# Antibody variants against cellular retinoic acid-binding protein 1

This site on cellular retinoic acid-binding protein 1 posed a mixed chemical problem. Hydrophobic side chains, many on helices, lay among charged residues and polar loops, so an antibody had to cover greasy surface while compensating for any hydrogen bonds to water that it displaced.

Target sequence: MSKPNYSGTFHMVEQQNMDAYLEALDVNFALRKIVCLLKPTKEITHDPETGAMKIRTLTTFKNFNMDFTIGKEFTEDLGPVDGRTCQTTVSWEGDKLVCVQRGEKEGRGWTHWLEGDKLHLEMRVQGIVAKQVFKKAN

Starting antibody variable domains: VH: QITLKESGPTLVKPTQTLTLTCTFSGFSIEKDHAYVSWIRQPPGKALEWLASIGIANIEFNNPSLKSRLTVTKDTSKNQVVLTMTNMDPVDTATYYCARLLPVSPQSITLDVWGQGTLVTVSS VL: DIQMTQSPSSLSTSVGDRVTITCRASQGVFSYLAWYQQKPGKAPKLLIYAASSLQSGVASRFSGSGSGTDFTFTISSLQPEDVATYFCQQSYRRPPTFGQGTKLEIK

Backbone model:
């Protein structure tokens, strides 16, 4: 069974409910408004043989970096996001990458999946769901 | 060098509208993702946050003063304007503009301040 | 609004002494707390942000600690130029609110 290769450059074209997601993470009100205006680019490097992934989220404000191996738990530094640390695992559910971020906040995680030339991201915390959609640049 | 400077009247009569201008240089609201904020300090009293304006005209106003405050910006002139209606002697204060940087999730900083301008409201 | 209460309201001490000022929030503010210095006739100057982080260009004798509702600002060895009023400010909830200030003088 071949799994999708997530490698590529992706530009955000759609966003929903990010303010509520960031509020649930206790992000200050002024920063939440700036973040909701950003149009991130994701640069993903995915090695399907090892399961190693690098996700670079690039914005005009700050850049965010995430390095992991699918299926392997790691300590995630979310200091730049909300000042927290999580024990994080990314695993396959079908063709989707499902992330569980275990820590202080309940139900924290995300799901990435591909649909044509679109990359979908669903972010979750404490029952709040936020969504971003990116278009592949080629 | 980052600077902000307040300008406007120093004496206002009760019920009149106060208009203050903050002229700034050395940074960009848009490029630096900054807000310009208005804060006042009555003589001998605590600082009070009034309003902030940032990119895309995002603004935050002190809820207790919301009906009296208008904040606008003119990015071509590097200016932010505060308008406060129905002035009263209790509004006598030094008015500051300052740069507000929300770069830390846990902190909003007012890292550079203007020198302030004293506005006296008296009949 | 979250009320910030400082203690003491004024303090007189000697050059070289350790100075401690406290700030209490009426509700938890996590580490969303800043400290400012204001000299007479001047605008405030940011010293400490995020409860304990020293602003760039600020002398290392200044420090902050605490979280939640109780915060402490410390000058490890008072210098003559530290005569000022010091304010705390929370940034957890709108509106950001300031303490009433602590006036620091030298004996």
């Amino acid at each position: 069974m071949s799994k999708p290769n997530y490698s590529g450059t992706f530009h955000m074209v759609e966003q929903q409910n990010m303010d509520a997601y960031l509020e649930a993470l206790d992000v200050n009100f002024a920063l939440r408004k700036i973040v909701c205006l950003l149009k991130p680019t994701k640069e993903i490097t995915h090695d399907p043989e090892t399961g190693a992934m690098k996700i670079r989220t690039l914005t005009t404000f700050k850049n965010f970096n995430m390095d992991f191996t699918i299926g392997k738990e790691f300590t995630e530094d979310l200091g730049p996001v909300d000042g927290r640390t999580c024990q994080t695992t990314v695993s396959w559910e079908g063709d989707k990458l499902v992330c569980v971020q275990r820590g202080e906040k309940e139900g924290r995680g995300w799901t990435h999946w591909l649909e044509g030339d679109k990359l979908h991201l669903e972010m979750r915390v404490q029952g709040i769901v936020a969504k971003q959609v990116f278009k592949k640049a080629n | 060098q980052i600077t902000l400077k307040e300008s406007g009247p120093t004496l206002v009569k009760p019920t009149q509208t106060l208009t203050l201008t903050c002229t700034f240089s050395g940074f960009s609201i848009e490029k630096d993702h900054a807000y310009v904020s208005w804060i006042r300090q009555p003589p001998g009293k605590a600082l009070e946050w009034l309003a902030s304006i940032g990119i895309a005209n995002i603004e935050f106003n002190n809820p207790s003063l919301k009906s009296r405050l208008t904040v606008t910006k003119d990015t071509s002139k590097n200016q932010v304007v505060l308008t406060m209606t129905n002035m009263d002697p209790v509004d006598t204060a030094t008015y500051y503009c300052a740069r507000l940087l929300p770069v830390s999730p846990q902190s909003i900083t007012l890292d550079v301040w203007g020198q302030g301008t004293l506005v006296t409201v008296s009949s | 609004d979250i009320q910030m209460t400082q203690s003491p309201s004024s303090l007189s001490t000697s050059v070289g002494d350790r100075v401690t000022i406290t700030c209490r929030a009426s509700q938890g503010v996590f580490s969303y707390l800043a400290w400012y210095q204001q000299k007479p006739g001047k605008a405030p100057k940011l010293l400490i942000y995020a409860a304990s982080s020293l602003q760039s260009g600020v002398a290392s004798r200044f420090s902050g600690s605490g979280s939640g509702t109780d915060f402490t600002f410390t000058i490890s060895s008072l210098q003559p130029e530290d005569v000022a009023t010091y304010f705390c400010q929370q940034s957890y909830r709108r509106p950001p609110t300031f303490g009433q200030g602590t006036k620091l003088e030298i004996k």

All structures and outcomes here were computational predictions, untested by experiment. Numbering is sequential along each chain. Each variant was compared with the parent sequence, meaning the best design up to that point.

## Heavy-chain Tyr35Val and Phe60Val

Valine in place of both heavy-chain Tyr35 and Phe60 was predicted to disfavor binding. The tyrosine had hydrogen-bonded to the backbone of target Ala30 and touched Ile34, while the phenylalanine had covered target Phe29, Ala30 and Lys33. No reliable complex emerged, perhaps because valine was too short to reach this helix.

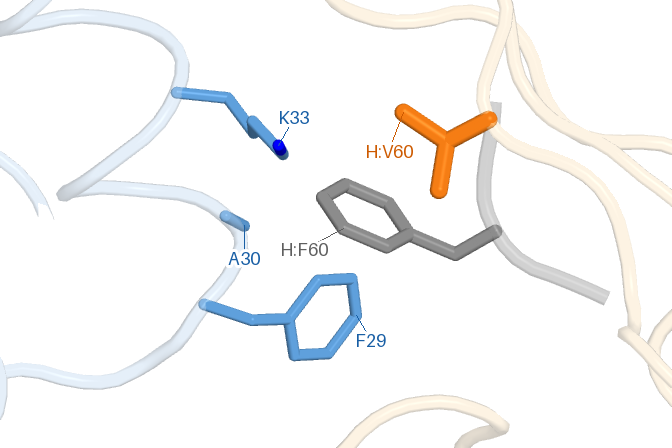
Valine (orange) in place of heavy-chain Phe60 (gray), with target Phe29, Ala30 and Lys33 (blue). The close-ups each come from a single predicted structure, whose polar contacts are dashed; only those that persist from model to model count as bonds in the text.

## Heavy-chain Pro105Met and light-chain Tyr32Leu

For methionine in place of heavy-chain Pro105 and leucine in place of light-chain Tyr32, the prediction was reduced binding. The proline had made backbone hydrogen bonds with target Asn28, and the tyrosine had bonded to the backbone of target Asp26, which a leucine side chain cannot do. The variant's own contacts remained uncertain.

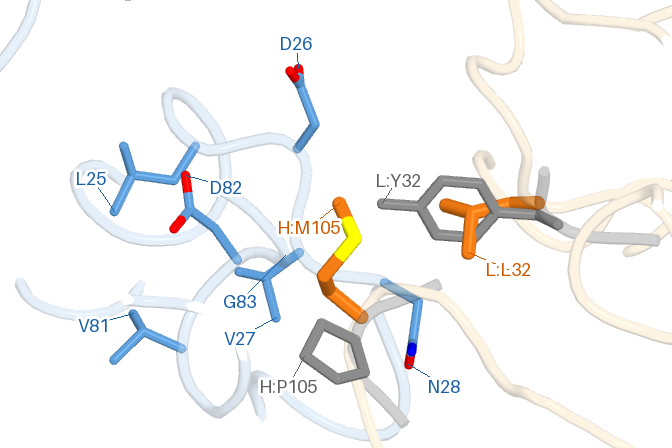
Heavy-chain Pro105Met and light-chain Tyr32Leu, with target Asp26, Asn28 and Val81.

## Heavy-chain Leu100Met and Ile108Asn, light-chain Arg94Met

Methionine in place of heavy-chain Leu100 and light-chain Arg94, with asparagine in place of heavy-chain Ile108, appeared to leave predicted binding about unchanged. Both methionines preserved existing contacts, Met100 grazing target Ala30 and Met94 meeting target Phe29. Asn108 traded packing for a hydrogen bond to target Asn28. Elsewhere, heavy-chain Ile55 reached target Ile34 and heavy-chain Pro105 lost a backbone bond, so gains and losses may have cancelled.

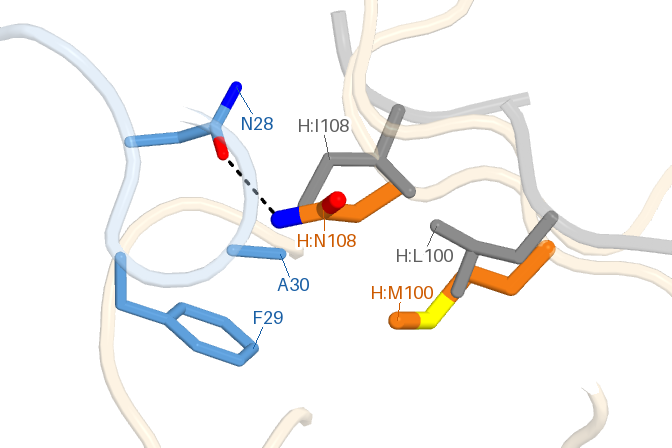
Heavy-chain Ile108Asn and Leu100Met, with target Asn28, Phe29 and Ala30.

## Heavy-chain Tyr35Glu and Pro102His

Glutamate in place of heavy-chain Tyr35 and histidine in place of heavy-chain Pro102 strongly disfavored modelled binding. Both original residues had rested against target Ala30 and Ile34, and the proline also against target Leu31. The variant could not be placed reliably, but polar replacements plausibly suited this hydrophobic face poorly.

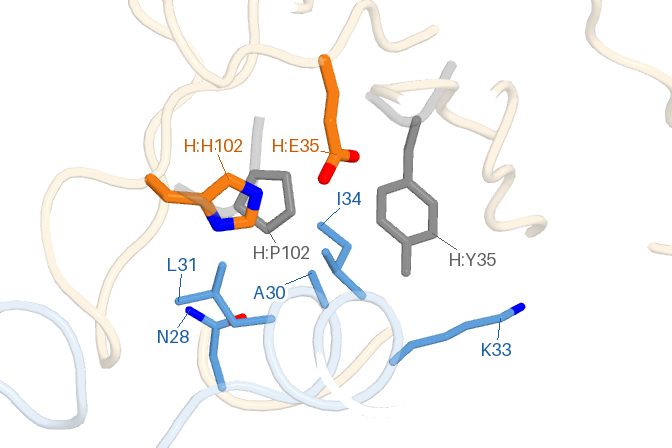
Heavy-chain Pro102His and Tyr35Glu, with target Ala30, Leu31 and Ile34.

## Heavy-chain Tyr35Glu and light-chain Pro96Val

With glutamate in place of heavy-chain Tyr35 and valine in place of light-chain Pro96, the prediction was sharply reduced binding. The proline had touched target Phe29, and the new arrangement was unresolved. A second large loss cast suspicion on burying glutamate's charge, although that mutation was never tested alone.

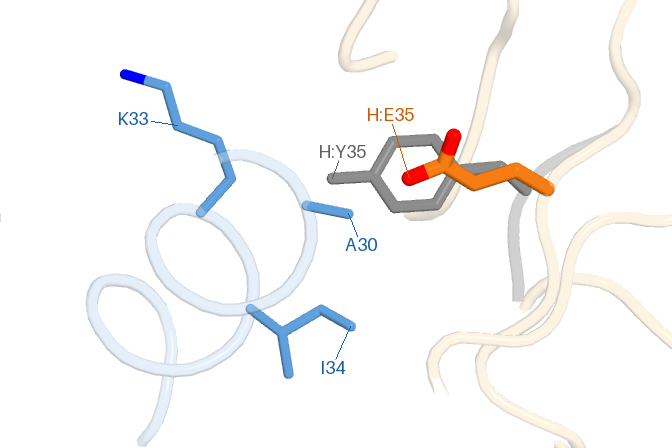
Glutamate in place of heavy-chain Tyr35, with target Ala30, Lys33 and Ile34.

## Heavy-chain Leu100Ile and Pro105Gly

Isoleucine in place of heavy-chain Leu100 and glycine in place of heavy-chain Pro105 appeared to impair predicted binding severely. The leucine had only brushed target Ala30, whereas the proline had lain against target Leu31, Val81 and Asp82. Glycine may have removed that packing and loosened the loop, though no dependable structure showed this.

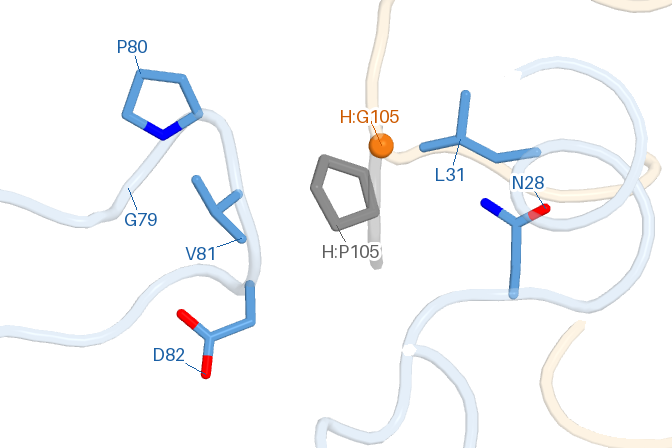
Heavy-chain Pro105Gly, overlaid on the parent's pose, with target Leu31, Val81 and Asp82.

## Heavy-chain Ile58Met, Val103Trp and Ser107Tyr

In the heavy chain, methionine in place of Ile58, tryptophan in place of Val103 and tyrosine in place of Ser107 strongly disfavored predicted binding. Ile58 had contacted target Lys33 and Leu37, Val103 had bonded through its backbone to target Lys62, and Ser107 had skimmed target Asn28. Two large rings may have crowded the loop, but the geometry was uncertain.

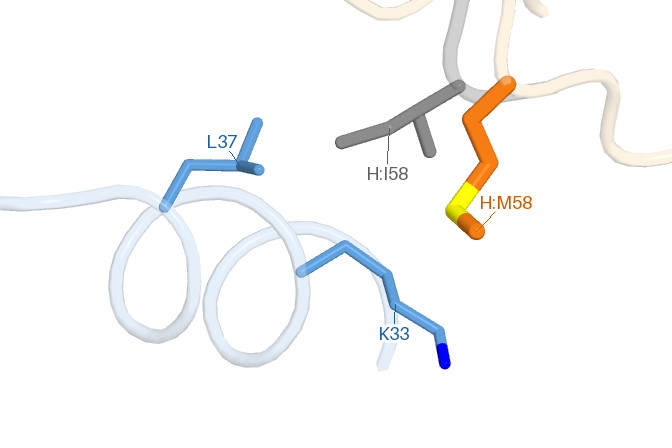
Heavy-chain Ile58Met, overlaid on the parent's pose, with target Lys33 and Leu37.

## Heavy-chain Phe60Arg and Ser107Lys, light-chain Tyr32Asp

For arginine in place of heavy-chain Phe60, lysine in place of heavy-chain Ser107 and aspartate in place of light-chain Tyr32, the prediction was much weaker binding. No trustworthy complex resulted. Charges replaced the rings that had met target Phe29 and Asn28, and the arginine may also have repelled target Lys33.

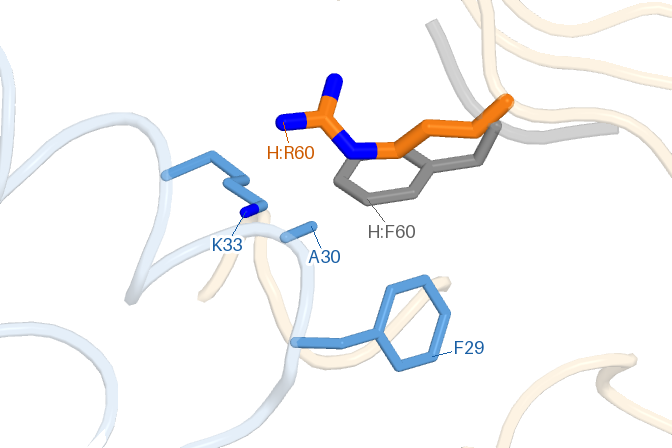
Heavy-chain Phe60Arg, overlaid on the parent's pose, with target Phe29, Ala30 and Lys33.

## Light-chain Phe30Val and Arg94Trp

Valine in place of light-chain Phe30 and tryptophan in place of light-chain Arg94 appeared to improve predicted binding greatly. Valine settled against target Asp26, which phenylalanine had scarcely reached. Tryptophan kept arginine's contact with target Phe29, perhaps offering a better nonpolar match. Heavy-chain Ser107 gained a backbone hydrogen bond to target Asn28, and heavy-chain Ile55 took over from Pro102 against target Ile34. Neither mutation could be credited alone, and both entered the parent sequence.

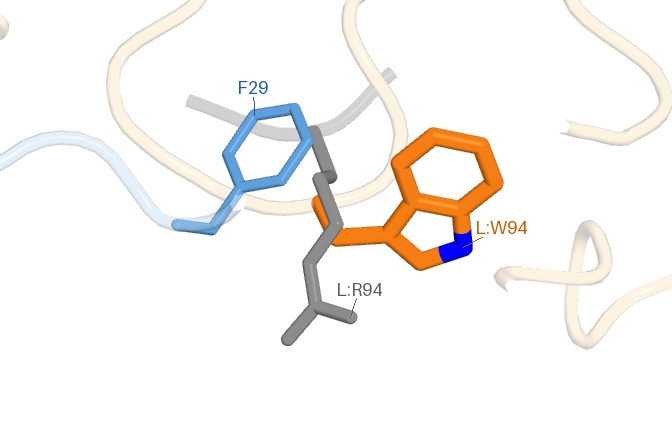
Tryptophan in place of light-chain Arg94, with target Phe29.

## Heavy-chain Pro105Leu and Gln106Arg, light-chain Trp94Lys

Leucine in place of heavy-chain Pro105, arginine in place of heavy-chain Gln106 and lysine in place of light-chain Trp94 favored predicted binding. Leucine gave up proline's backbone bonds to target Asn28 and reached a hydrophobic cluster of target Val35, Phe61, Phe64 and Val81. Where glutamine had made only glancing contact, arginine lay along target Val81, Asp82 and Gly83. Lysine still met target Phe29, and heavy-chain His33 gained a hydrogen bond to target Thr60.

Nonpolar burial and a positive charge near target Asp82 may have outweighed the lost contacts. All three mutations were carried into the parent sequence.

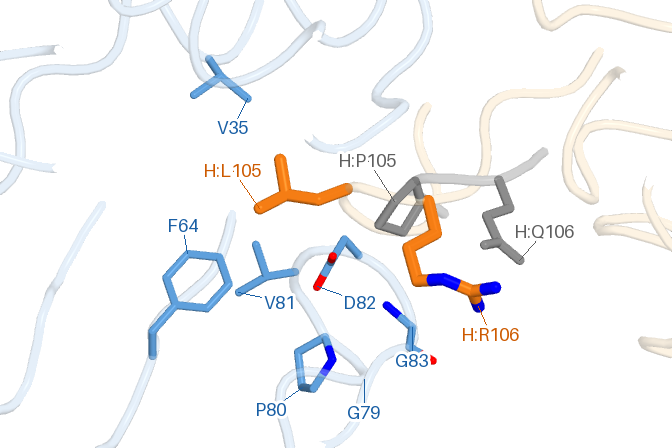
Heavy-chain Pro105Leu and Gln106Arg, with target Val35, Phe64, Val81 and Asp82.

## Heavy-chain Arg106Lys and Ile108Leu, light-chain Tyr92Met

With lysine in place of heavy-chain Arg106, leucine in place of heavy-chain Ile108 and methionine in place of light-chain Tyr92, the prediction was reduced binding. Lysine only grazed target Val81 and Gly83, suggesting that arginine's broad, flat end mattered beyond its charge. Methionine lost tyrosine's hydrogen bond to target Asp26, while leucine kept contact with target Leu31 and added Ala30.

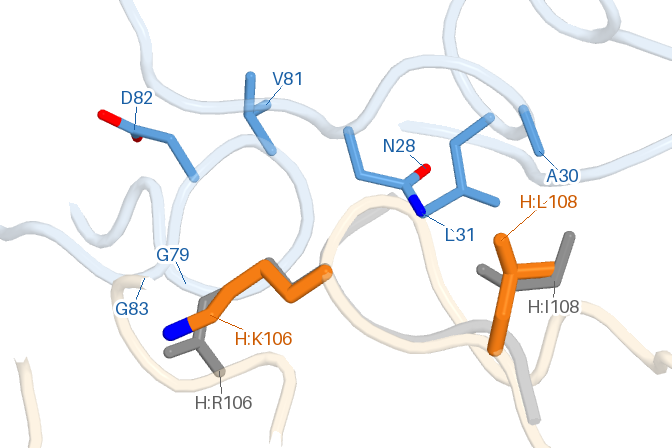
Heavy-chain Arg106Lys and Ile108Leu, with target Ala30, Leu31, Val81 and Asp82.

## Heavy-chain Leu100Arg and Leu105Trp, light-chain Lys94Tyr

Arginine in place of heavy-chain Leu100, tryptophan in place of heavy-chain Leu105 and tyrosine in place of light-chain Lys94 appeared to impair modelled binding severely. The new contacts could not be assigned with confidence. Tryptophan may have overfilled leucine's space beside target Phe61 and Phe64, or arginine may have buried a charge near target Ala30.

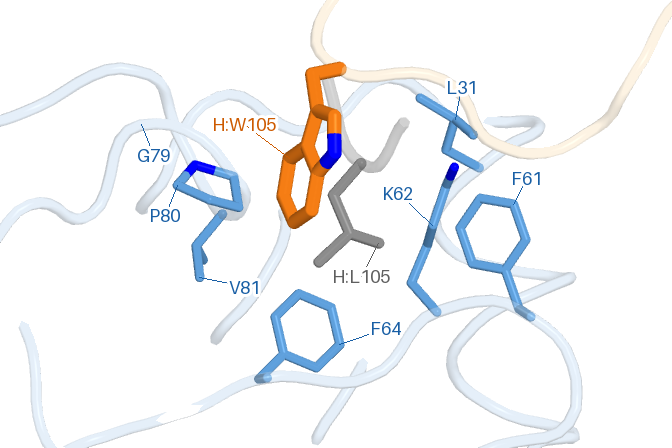
Heavy-chain Leu105Trp, overlaid on the parent's pose, with target Phe61, Phe64 and Val81.

## Heavy-chain Tyr35Ile and Arg106Val, light-chain Tyr32Leu

Isoleucine in place of heavy-chain Tyr35, valine in place of heavy-chain Arg106 and leucine in place of light-chain Tyr32 strongly disfavored computed binding. Isoleucine still touched target Ile34 and leucine target Asn28, but the tyrosines' hydrogen bonds to the target backbone at Ala30, Asp26 and Asn28 vanished. Valine lost arginine's reach to target Val81 and Gly83. Heavy-chain Val103 and light-chain Tyr92 also lost hydrogen bonds, suggesting a wider loosening.

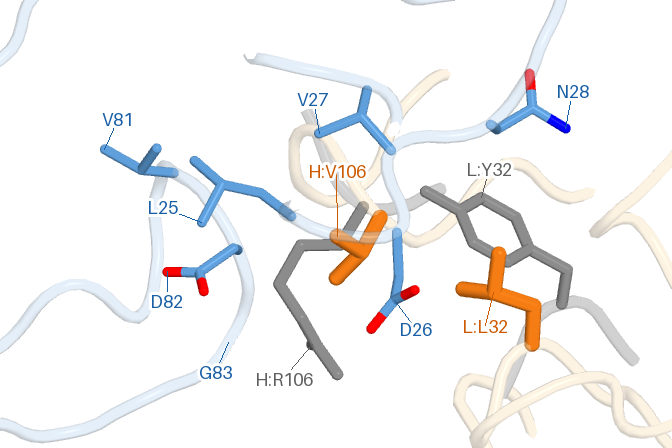
Heavy-chain Arg106Val and light-chain Tyr32Leu, with target Asp26, Asn28 and Asp82.

## Heavy-chain Leu105Ile, light-chain Tyr32His and Tyr92Phe

For isoleucine in place of heavy-chain Leu105, histidine in place of light-chain Tyr32 and phenylalanine in place of light-chain Tyr92, the prediction was weaker binding. Isoleucine left the hydrophobic cluster, possibly because it branches nearer the backbone, and bonded to target Asn28 as proline had. Histidine kept the bond to the target backbone at Asp26 but lost that at Asn28. Phenylalanine, lacking a hydroxyl, lost the bond to target Asp26.

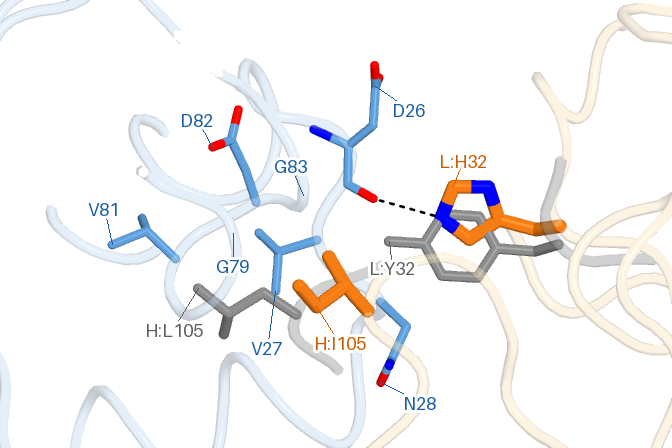
Heavy-chain Leu105Ile and light-chain Tyr32His, with the parent overlaid on the variant's pose, beside target Asp26, Asn28 and Asp82.

## Heavy-chain Ile55Phe and Phe60Trp

Phenylalanine in place of heavy-chain Ile55 and tryptophan in place of heavy-chain Phe60 appeared to impair predicted binding. Phenylalanine covered target Ile34 and Leu37, where isoleucine had made little contact, and heavy-chain Arg106 gained a bond to the backbone of target Asp82. Tryptophan retained target Phe29 and Ala30 but lost Lys33. These mixed changes did not clearly explain the decline.

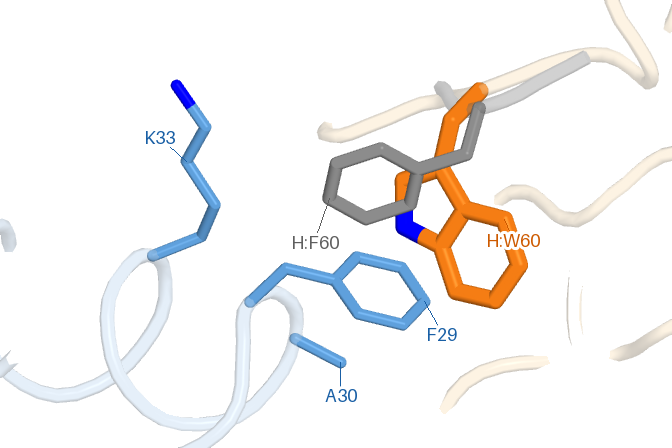
Tryptophan in place of heavy-chain Phe60, with target Phe29, Ala30 and Lys33.

## The resulting design

The best design ranked far above the start in predicted binding. It carried heavy-chain Leu105 and Arg106 with light-chain Val30 and Lys94, and its interface was modelled with confidence.

Final sequence: VH: QITLKESGPTLVKPTQTLTLTCTFSGFSIEKDHAYVSWIRQPPGKALEWLASIGIANIEFNNPSLKSRLTVTKDTSKNQVVLTMTNMDPVDTATYYCARLLPVSLRSITLDVWGQGTLVTVSS VL: DIQMTQSPSSLSTSVGDRVTITCRASQGVVSYLAWYQQKPGKAPKLLIYAASSLQSGVASRFSGSGSGTDFTFTISSLQPEDVATYFCQQSYRKPPTFGQGTKLEIK

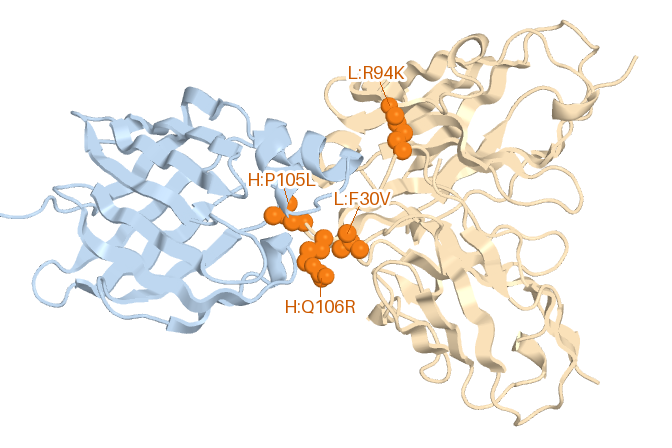
The final complex, with the target pale blue, the antibody pale orange and side chains differing from the start as orange spheres.

## What the predictions favored

The predictions favored tyrosines that combined packing with hydrogen bonding: heavy-chain Tyr35 at target Ala30, and light-chain Tyr32 and Tyr92 along target Asp26 to Asn28. Nonpolar heavy-chain Ile58, Phe60, Pro102 and Ile108 covered the adjoining helix, while heavy-chain His33 and Val103 bonded to target Thr60 and Lys62.

The preferred combination put a medium-sized hydrophobe, leucine, at heavy-chain 105 against the cluster around target Phe64, arginine at heavy-chain 106 beside target Asp82, and compact valine at light-chain 30. Light-chain 94 met target Phe29 with several long side chains, charged or not.

Because mutations always came in groups, each individual preference remained an inference. The predictions argued against replacing the three tyrosines or heavy-chain Phe60, putting glycine or tryptophan at heavy-chain 105, and introducing charge at heavy-chain 35, 60 or 100 against the helix's hydrophobic face.